Designing a minibinder against a Sphingomonas AlpA family regulator

Our target is an AlpA family transcriptional regulator from Sphingomonas, possibly a single domain of it.

Target sequence: MTQQAEKSRWEGPLPFTPRMLDADLAALYMGVSRRKFLTRVEQHTYPAPTRDGGNTVWDRHVLDRYLDARSGLA

Starting binder: SKPVAIKLQIRTSEGVVVIWIAYDLDDDTPQERRDLKRQVSKFGNLTAEEIKKQNPGIKILSIEFEVLPGRLEDVLNQ

Modelled complex:
């Protein structure tokens, strides 16, 4: 089923996705629940976070490099 | 895991932005559905704010999403 869309300004990748993502957004970026994402981080399967003041965040670029490397391993 | 495709629609005074998101549910429990809704709503709100920032005067009319069964590529190829 082909989507019928009204005029759209947003084609291609999501350029306005923030560079630094909290756990919910990082998990969504990886396509999984927050719980599954954090379990994989704790198991060292997914990249570790950094701190931004009192917040735990992930750099989207780091997640991209992980995904690039995994595409050769999968 | 159970792959799903999320269709996020942000309706604006200047058109509709459609964003498709690939997502894996583990057991498709009510808890997982609530988590998915929270994640997508947060992303939708963030995206709408960025749209307003980049397009002064634009109105955000609605932010809605639906979850479709199957892998994103299979859903898009129907």
């Amino acid at each position: 089923m082909t989507q019928q869309a009204e005029k759209s300004r947003w084609e291609g990748p999501l350029p306005f996705t923030p560079r630094m993502l909290d756990a919910d957004l990082a998990a969504l970026y990886m396509g999984v629940s927050r719980r599954k994402f954090l379990t994989r981080v704790e198991q060292h399967t997914y990249p570790a976070p950094t701190r931004d003041g009192g917040n735990t965040v992930w750099d989207r670029h780091v997640l991209d490099r992980y995904l690039d490397a995994r595409s050769g391993l999968a | 895991s159970k792959p799903v495709a999320i269709k996020l629609q942000i309706r604006t005074s200047e058109g509709v932005v459609v964003i498709w998101i690939a997502y894996d549910l583990d057991d498709d429990t009510p808890q997982e559905r609530r988590d998915l809704k929270r994640q997508v709503s947060k992303f939708g709100n963030l995206t709408a704010e960025e749209i307003k920032k980049q397009n002064p005067g634009i109105k955000i009319l609605s932010i809605e999403f639906e979850v479709l069964p199957g892998r994103l590529e299979d859903v898009l190829n129907q």

Every structure and every effect on binding here is computed by a predictive model rather than measured.

We begin with Tyr23→Phe + Gln54→His, and as always the edited residues are the binder's. Tyr23, on the second strand, rests against the target's Leu28, Gly31 and Val32 and hydrogen-bonds to its Ser33 backbone. Gln54, on the first helix, grazes the target's Phe16. The variant is predicted to bind about as strongly, so the start remains our working design. His54 finds no steady partner. Phe23 keeps the packing without the hydrogen bond, suggesting that the hydroxyl is dispensable.

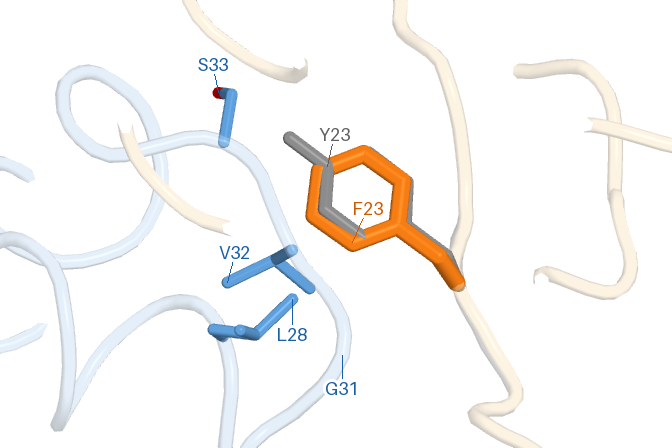
Tyr23→Phe beside the target's Leu28, Gly31, Val32 and Ser33, with the old side chain gray, the new one orange and target residues blue. In every panel, a dashed line is a polar contact in that particular model; the description keeps to bonds found in a majority of the models.

Step two is Val18→Thr + Phe43→Leu. Val18, on the strand, has no lasting contact, while Phe43, on the helix, lies against the target's Leu25 and Leu28. Predicted recognition of the target is intact, and we keep the working design. Thr18 skims the target's Glu11 to Pro13, and Leu43 exchanges Leu25 for Trp10, plausibly an even hydrophobic trade.

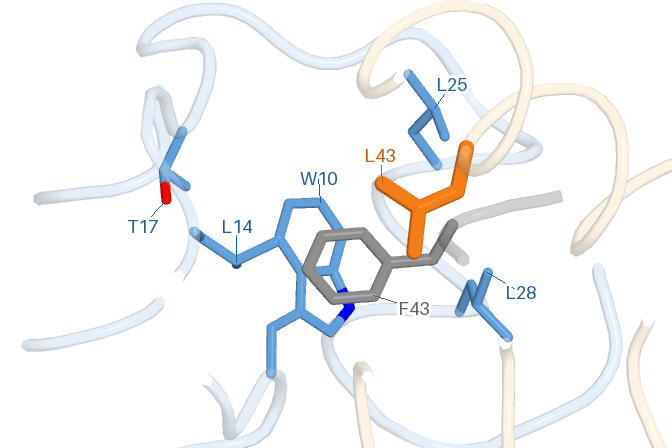
Phe43→Leu with the target's Trp10, Leu25 and Leu28.

Next comes Ile19→Val + Leu46→Tyr. The strand's Ile19 has no regular partner, and the helix's Leu46 touches the target's Leu25. Should the binder carry these edits, its affinity is predicted to hold steady, so neither is adopted. Val19 meets the target's Gln3 and Tyr46 moves to its Pro18, apparently relocating contact without improving it.

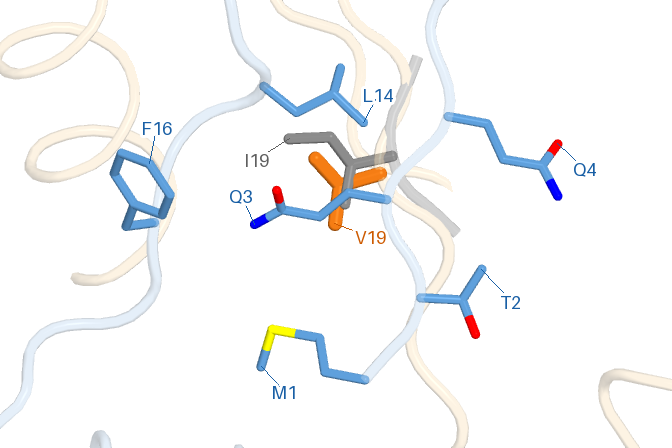
Ile19→Val near the target's Met1 to Gln4, Leu14 and Phe16.

Now take Val16→Arg + Tyr23→Val. Val16, on the strand, brushes the target's Glu6 and Ser8, and Tyr23 covers its Leu28, Gly31 and Val32. We'd expect binding on par with the working design's, which stays. Val23 loses Leu28 and the Ser33 hydrogen bond. Arg16 forms a salt bridge with the target's Glu6, and the binder's Asp24 pairs backbones with Ser33, which may compensate.

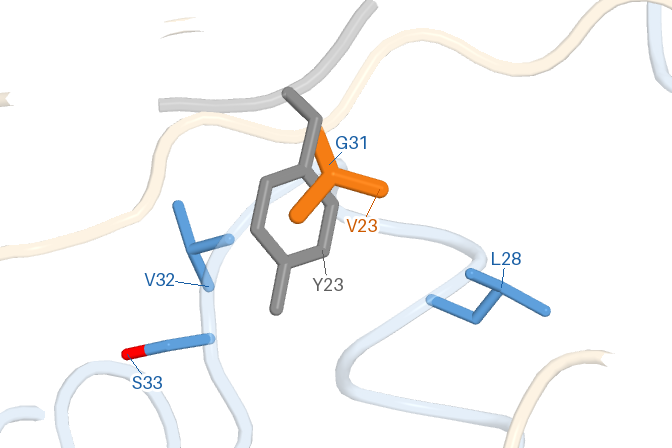
Tyr23→Val with the target's Leu28, Gly31, Val32 and Ser33.

Step five is Gln39→Ile + Lys42→Arg, both on the helix. Gln39 touches the target's Asp24, Leu28 and Ser33 and hydrogen-bonds to the backbone at Asp24 and Val32. Lys42 bridges to the target's Asp22 and Asp24 and leans on Leu25. This variant is expected to bind far more strongly, and it becomes the working design. Ile39 packs against Asp24 and Leu28, while Arg42 retains Asp22 and Leu25. The binder shifts, and its Val16 and Val18 pair backbones with the target's Glu6 and Gln4. A hydrocarbon side chain may suit Leu28 better than an amide does, though we can't separate the two edits.

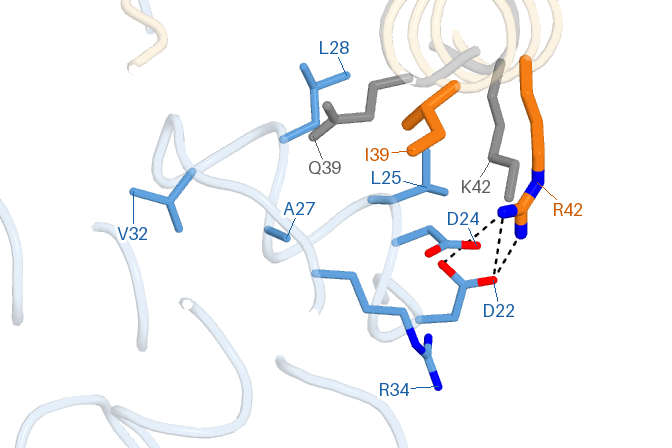
Gln39→Ile + Lys42→Arg with the target's Asp22, Asp24, Leu25 and Leu28.

From there we try Val16→Gln + Thr47→Trp. Val16 now sits against the target's Glu6, and Thr47, on the helix, against its Phe16. Modelled recognition is poorer, and the pair is dropped. Trp47 spreads over the target's Leu14, Pro15 and Phe16, but the strand loses its backbone bonds to Glu6 and Gln4. Perhaps the large ring pushes the strand away, or glutamine holds it less well.

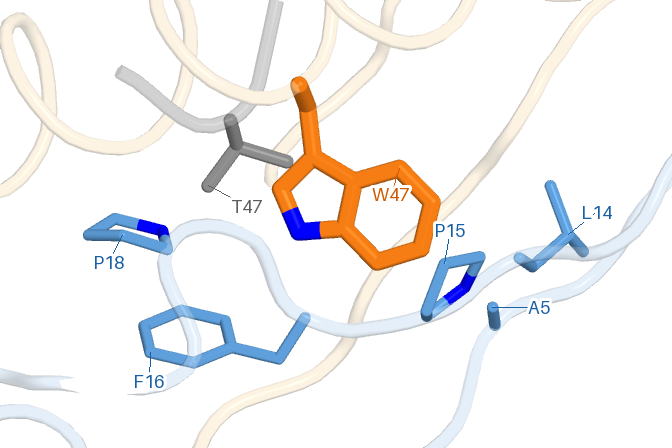
Thr47→Trp with the target's Leu14, Pro15 and Phe16.

Step seven is Glu14→Lys + Thr47→Phe. Glu14, in a loop, has a salt bridge with the target's Arg9, and Thr47 touches its Phe16. With these edits, affinity is predicted to fall, so we leave them behind. Lys14 gives up the bridge and lies against the target's Trp10. Phe47 reaches Pro15, Phe16 and Thr17, while the binder's Val17 loses Phe16. As with tryptophan, a ring here may displace a neighbor.

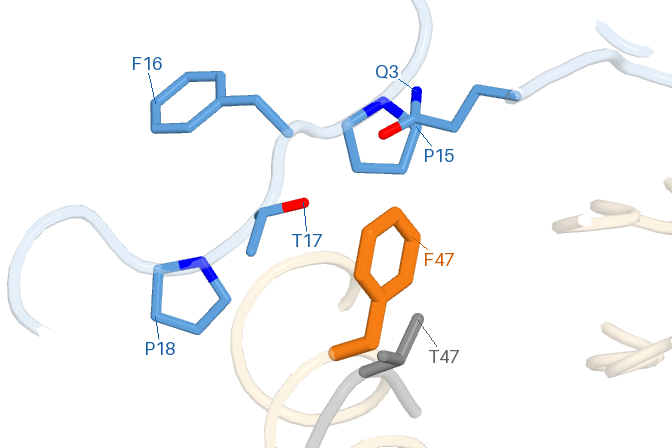
Thr47→Phe with the target's Pro15, Phe16 and Thr17.

Consider Val17→Thr + Ile39→Tyr. The strand's Val17 contacts the target's Trp10 and Phe16, and Ile39 its Asp24 and Leu28. We'd expect weaker binding than the working design's, so we move on without them. The binder shifts, Thr17 only skims the target's Gly12 to Leu14, and Tyr39 keeps just Asp24. Both edits give up hydrophobic contact, so either could be responsible.

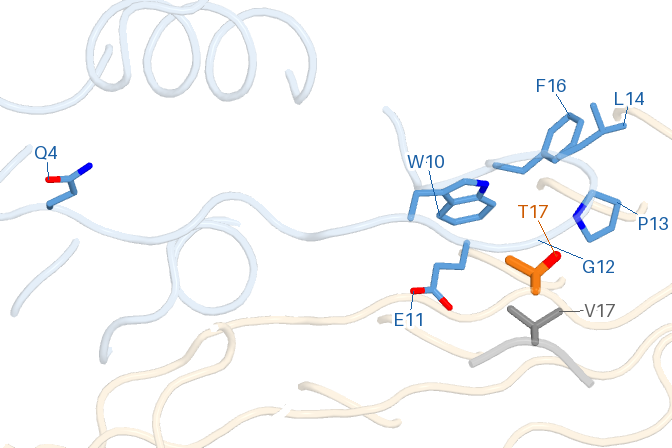
Val17→Thr with the target's Trp10, Gly12, Pro13, Leu14 and Phe16.

Step nine is Ile19→His + Glu50→Phe. Ile19 now lies along the target's Met1 and Gln3, and the helix's Glu50 touches its Phe16. The variant is predicted to bind less strongly and is set aside. Phe50 adds the target's Pro15, but His19 merely grazes Trp10 and Phe16. The binder moves and its backbone pairing with Glu6 and Gln4 breaks, so the added packing may not repay what the strand loses.

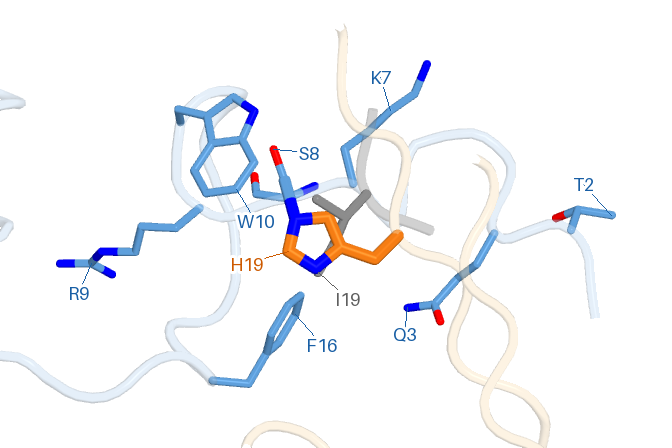
Ile19→His with the target's Gln3, Trp10 and Phe16.

Then we have Ala22→Gly + Arg42→Val. Ala22, on the strand, is in faint contact with the target's Gly31, and Arg42 holds its Asp22 and Leu25. Computed recognition is essentially unchanged, and so is our working design. Gly22 still brushes Gly31. Val42 loses the salt bridge and scarcely reaches Leu25, while the binder's Arg38 regains a bridge to the target's Asp24. So Arg42 looks replaceable, perhaps because a neighboring charge stands in.

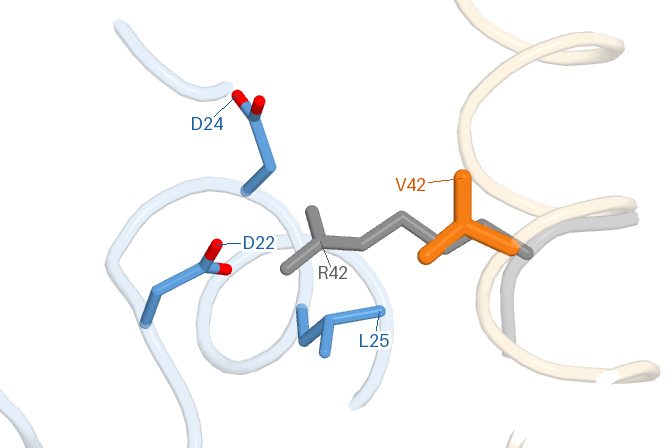
Arg42→Val with the target's Asp22, Asp24 and Leu25.

Step eleven is Ile39→Leu + Gln54→Glu. Ile39 rests on the target's Asp24 and Leu28, and Gln54 now touches its Phe16 and hydrogen-bonds to the Pro15 backbone. Should the binder carry this pair, predicted affinity stays level, and we don't adopt it. Glu54 keeps Phe16 but has no amide to donate the hydrogen bond. Leu39 retains both partners, suggesting that either aliphatic shape will serve.

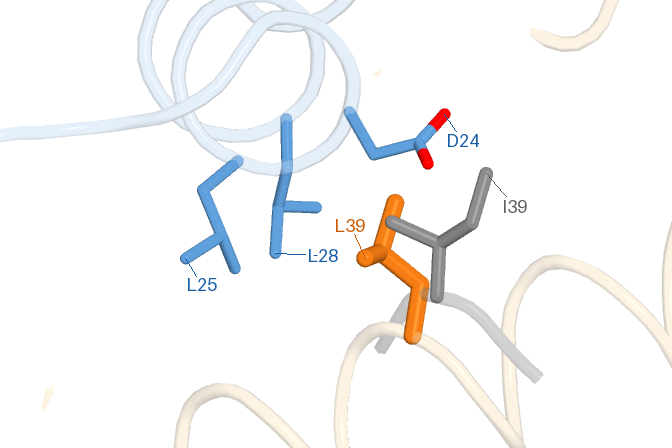
Ile39→Leu with the target's Asp24, Leu25 and Leu28.

Now we combine Glu14→Lys + Tyr23→Phe. Glu14 pairs with the target's Arg9, while Tyr23 covers its Leu28, Gly31 and Val32 and hydrogen-bonds to the Val32 and Ser33 backbone. We'd expect binding to match the working design's, which stands. Lys14 has no steady partner, and Phe23 keeps only the packing. The strand's bonds to the target's Glu6 and Gln4 vanish too, so their loss alone can't explain the earlier setbacks. Tolerating Lys14 here also casts suspicion on Phe47 in step seven.

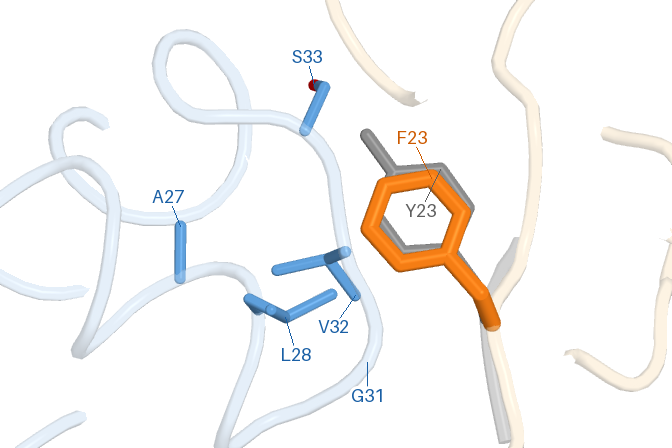
Tyr23→Phe with the target's Leu28, Gly31, Val32 and Ser33.

Step thirteen is Tyr23→Leu + Thr47→Val. Tyr23 has those same contacts, and Thr47 sits against the target's Phe16. This variant is expected to bind far less strongly, and we discard it. Leu23 preserves the packing without the hydrogen bonds, but the binder shifts, and both Val47 and Val17 lose Phe16. Since position 23 has accepted phenylalanine and valine, position 47 is the likelier cause. Valine is about threonine's size, so bulk can't be the whole story.

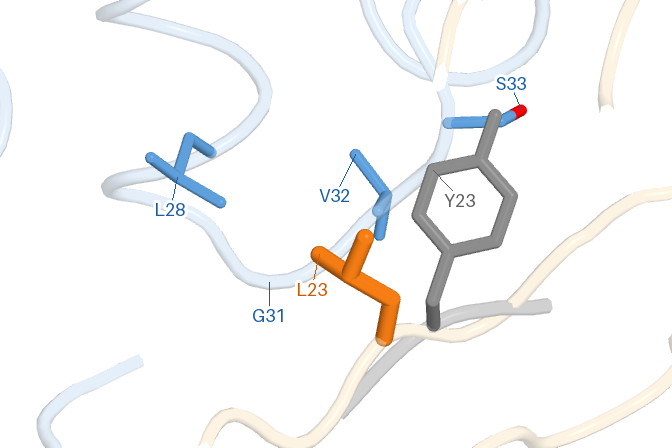
Tyr23→Leu with the target's Leu28, Gly31, Val32 and Ser33.

We turn to Gly15→Ile + Thr47→Leu. Gly15, on the strand, brushes the target's Lys7 and Trp10, and Thr47 contacts its Phe16. Predicted recognition is much poorer, so the working design remains. Ile15 packs against Trp10, while Leu47 only grazes the target's Pro15, and the binder's Val17 again loses Phe16. Threonine may help seat that ring, although replacing a flexible glycine could also be costly.

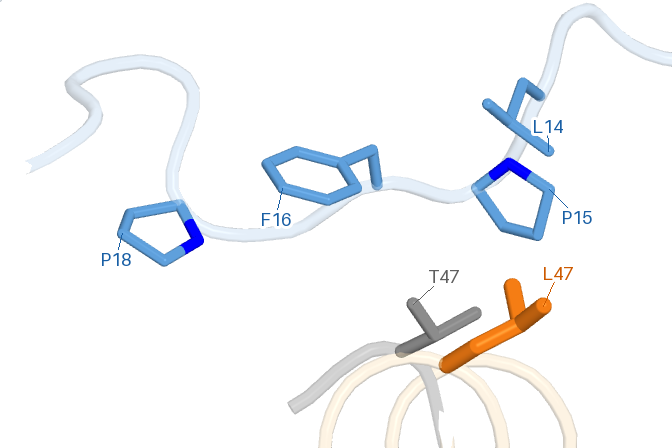
Thr47→Leu with the target's Leu14, Pro15, Phe16 and Pro18.

Step fifteen is Phe43→Leu + Asn55→Lys. Phe43 now touches the target's Met1, Thr17, Pro18, Leu25 and Leu28. Asn55, in the loop after the helix, hydrogen-bonds to the target's Arg9 and Trp10. With these edits, affinity is predicted to rise, and we have a new working design. Leu43 sits among the target's Trp10, Pro18, Leu25 and Leu28, and Lys55 lies against its Phe16. The binder shifts, bringing its Ile21 onto Trp10 and pairing its Trp20 backbone with the target's Glu11. Leucine may leave room for Trp10, but it brought no gain in step two, so Lys55 or the earlier adopted edits may be needed.

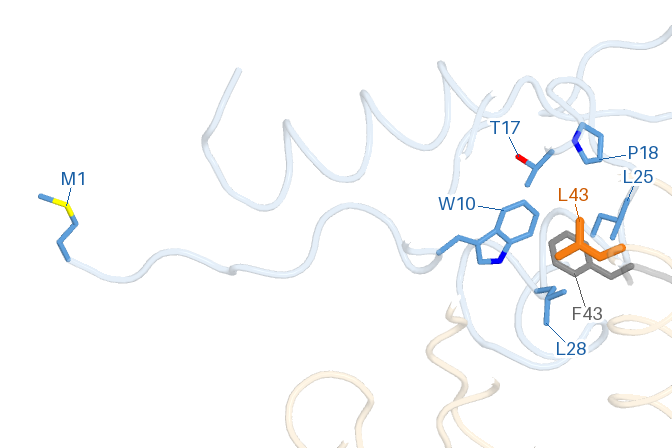
Phe43→Leu with the target's Trp10, Pro18, Leu25 and Leu28.

Next is Asp24→Glu + Leu43→Val. The binder's Asp24, on the strand, bridges to the target's Arg9 and pairs backbones with its Gly31. Leu43 occupies the hydrophobic cluster we just saw. We'd expect much weaker binding than the working design's, so neither edit survives. Glu24 keeps Gly31 but swaps Arg9 for the target's Lys36, and Val43 reaches only Leu28. The binder shifts and loses its pairing with Glu11. Valine is probably too short for the cluster, though the rerouted salt bridge may contribute.

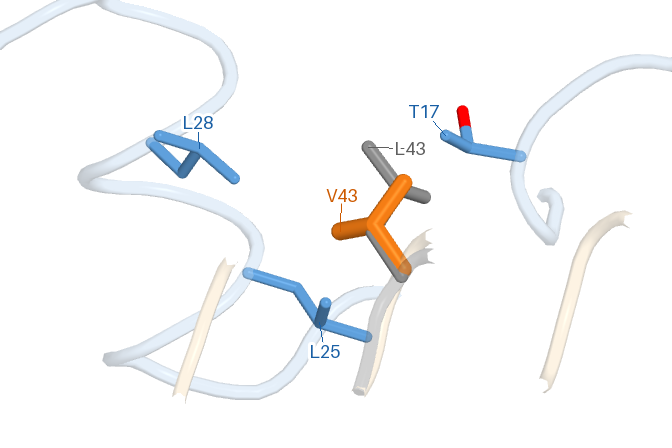
Leu43→Val with the target's Thr17, Leu25 and Leu28, the old binder superimposed on the new pose.

Step seventeen is Ala22→Glu + Ile39→Gln. Ala22 now pairs backbones with the target's Arg9, and Ile39 contacts its Asp24 and Leu28. The variant is predicted to bind less strongly, and we decline it. Glu22 loses that pairing and only brushes the target's Gly31. Gln39 lets go of Leu28, and the binder's Leu43 loses Leu25. This fits an aliphatic preference at position 39, although Glu22 may share the blame.

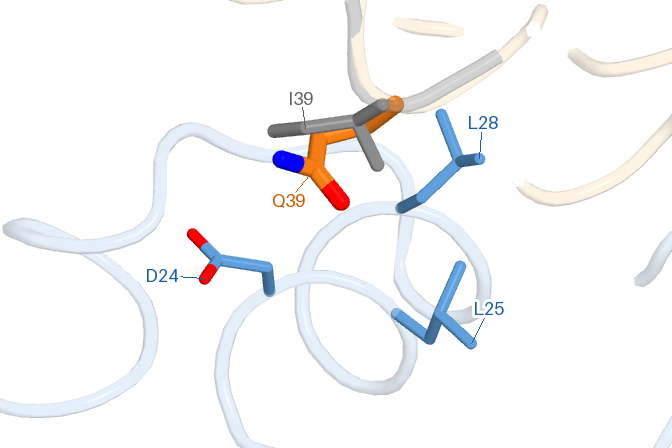
Ile39→Gln with the target's Asp24, Leu25 and Leu28.

The best design overall is the one from step fifteen, carrying Gln39→Ile + Lys42→Arg + Phe43→Leu + Asn55→Lys. It is predicted to bind far better than the start, through a confidently modelled interface.

Final binder: SKPVAIKLQIRTSEGVVVIWIAYDLDDDTPQERRDLKRIVSRLGNLTAEEIKKQKPGIKILSIEFEVLPGRLEDVLNQ

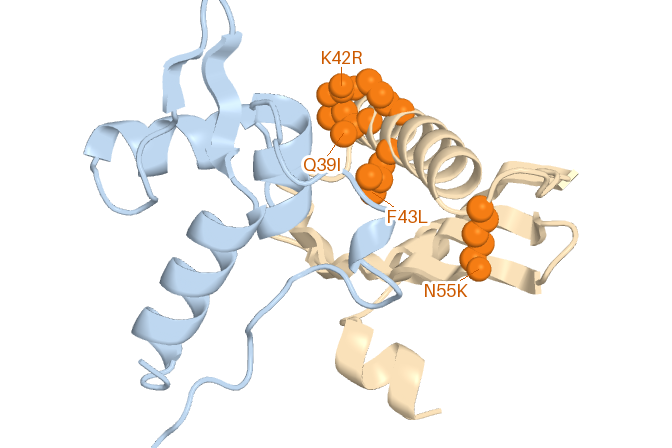
The whole final complex, with the target pale blue, the binder pale orange and side chains that differ from the start as orange spheres.

So what does this target want? The predictions favor hydrophobic cover for its Trp10, Pro18, Leu25 and Leu28, with isoleucine or leucine at binder position 39, leucine at 43, and support from Ile21 and Tyr23, whose hydroxyl seems optional. They favor surrounding the target's Phe16 with the binder's Val17, Thr47, Glu50, Ile51, Gln54 and Lys55. The binder's strand pairs with the target's backbone at Arg9, Glu11 and Gly31. Around the edge, the binder's Asp24 and Asp26 meet the target's Arg9 and Lys36, and its Arg42 meets Asp22, though that last bridge appears expendable.

Because the edits came in pairs, the cautions are inferences. The predictions argue against glutamine or tyrosine at binder position 39, a side chain as short as valine at 43, and polar replacements at 17 or 19. Most consistently, they disfavor trading Thr47 for a hydrophobic residue, even one that touches more of the target.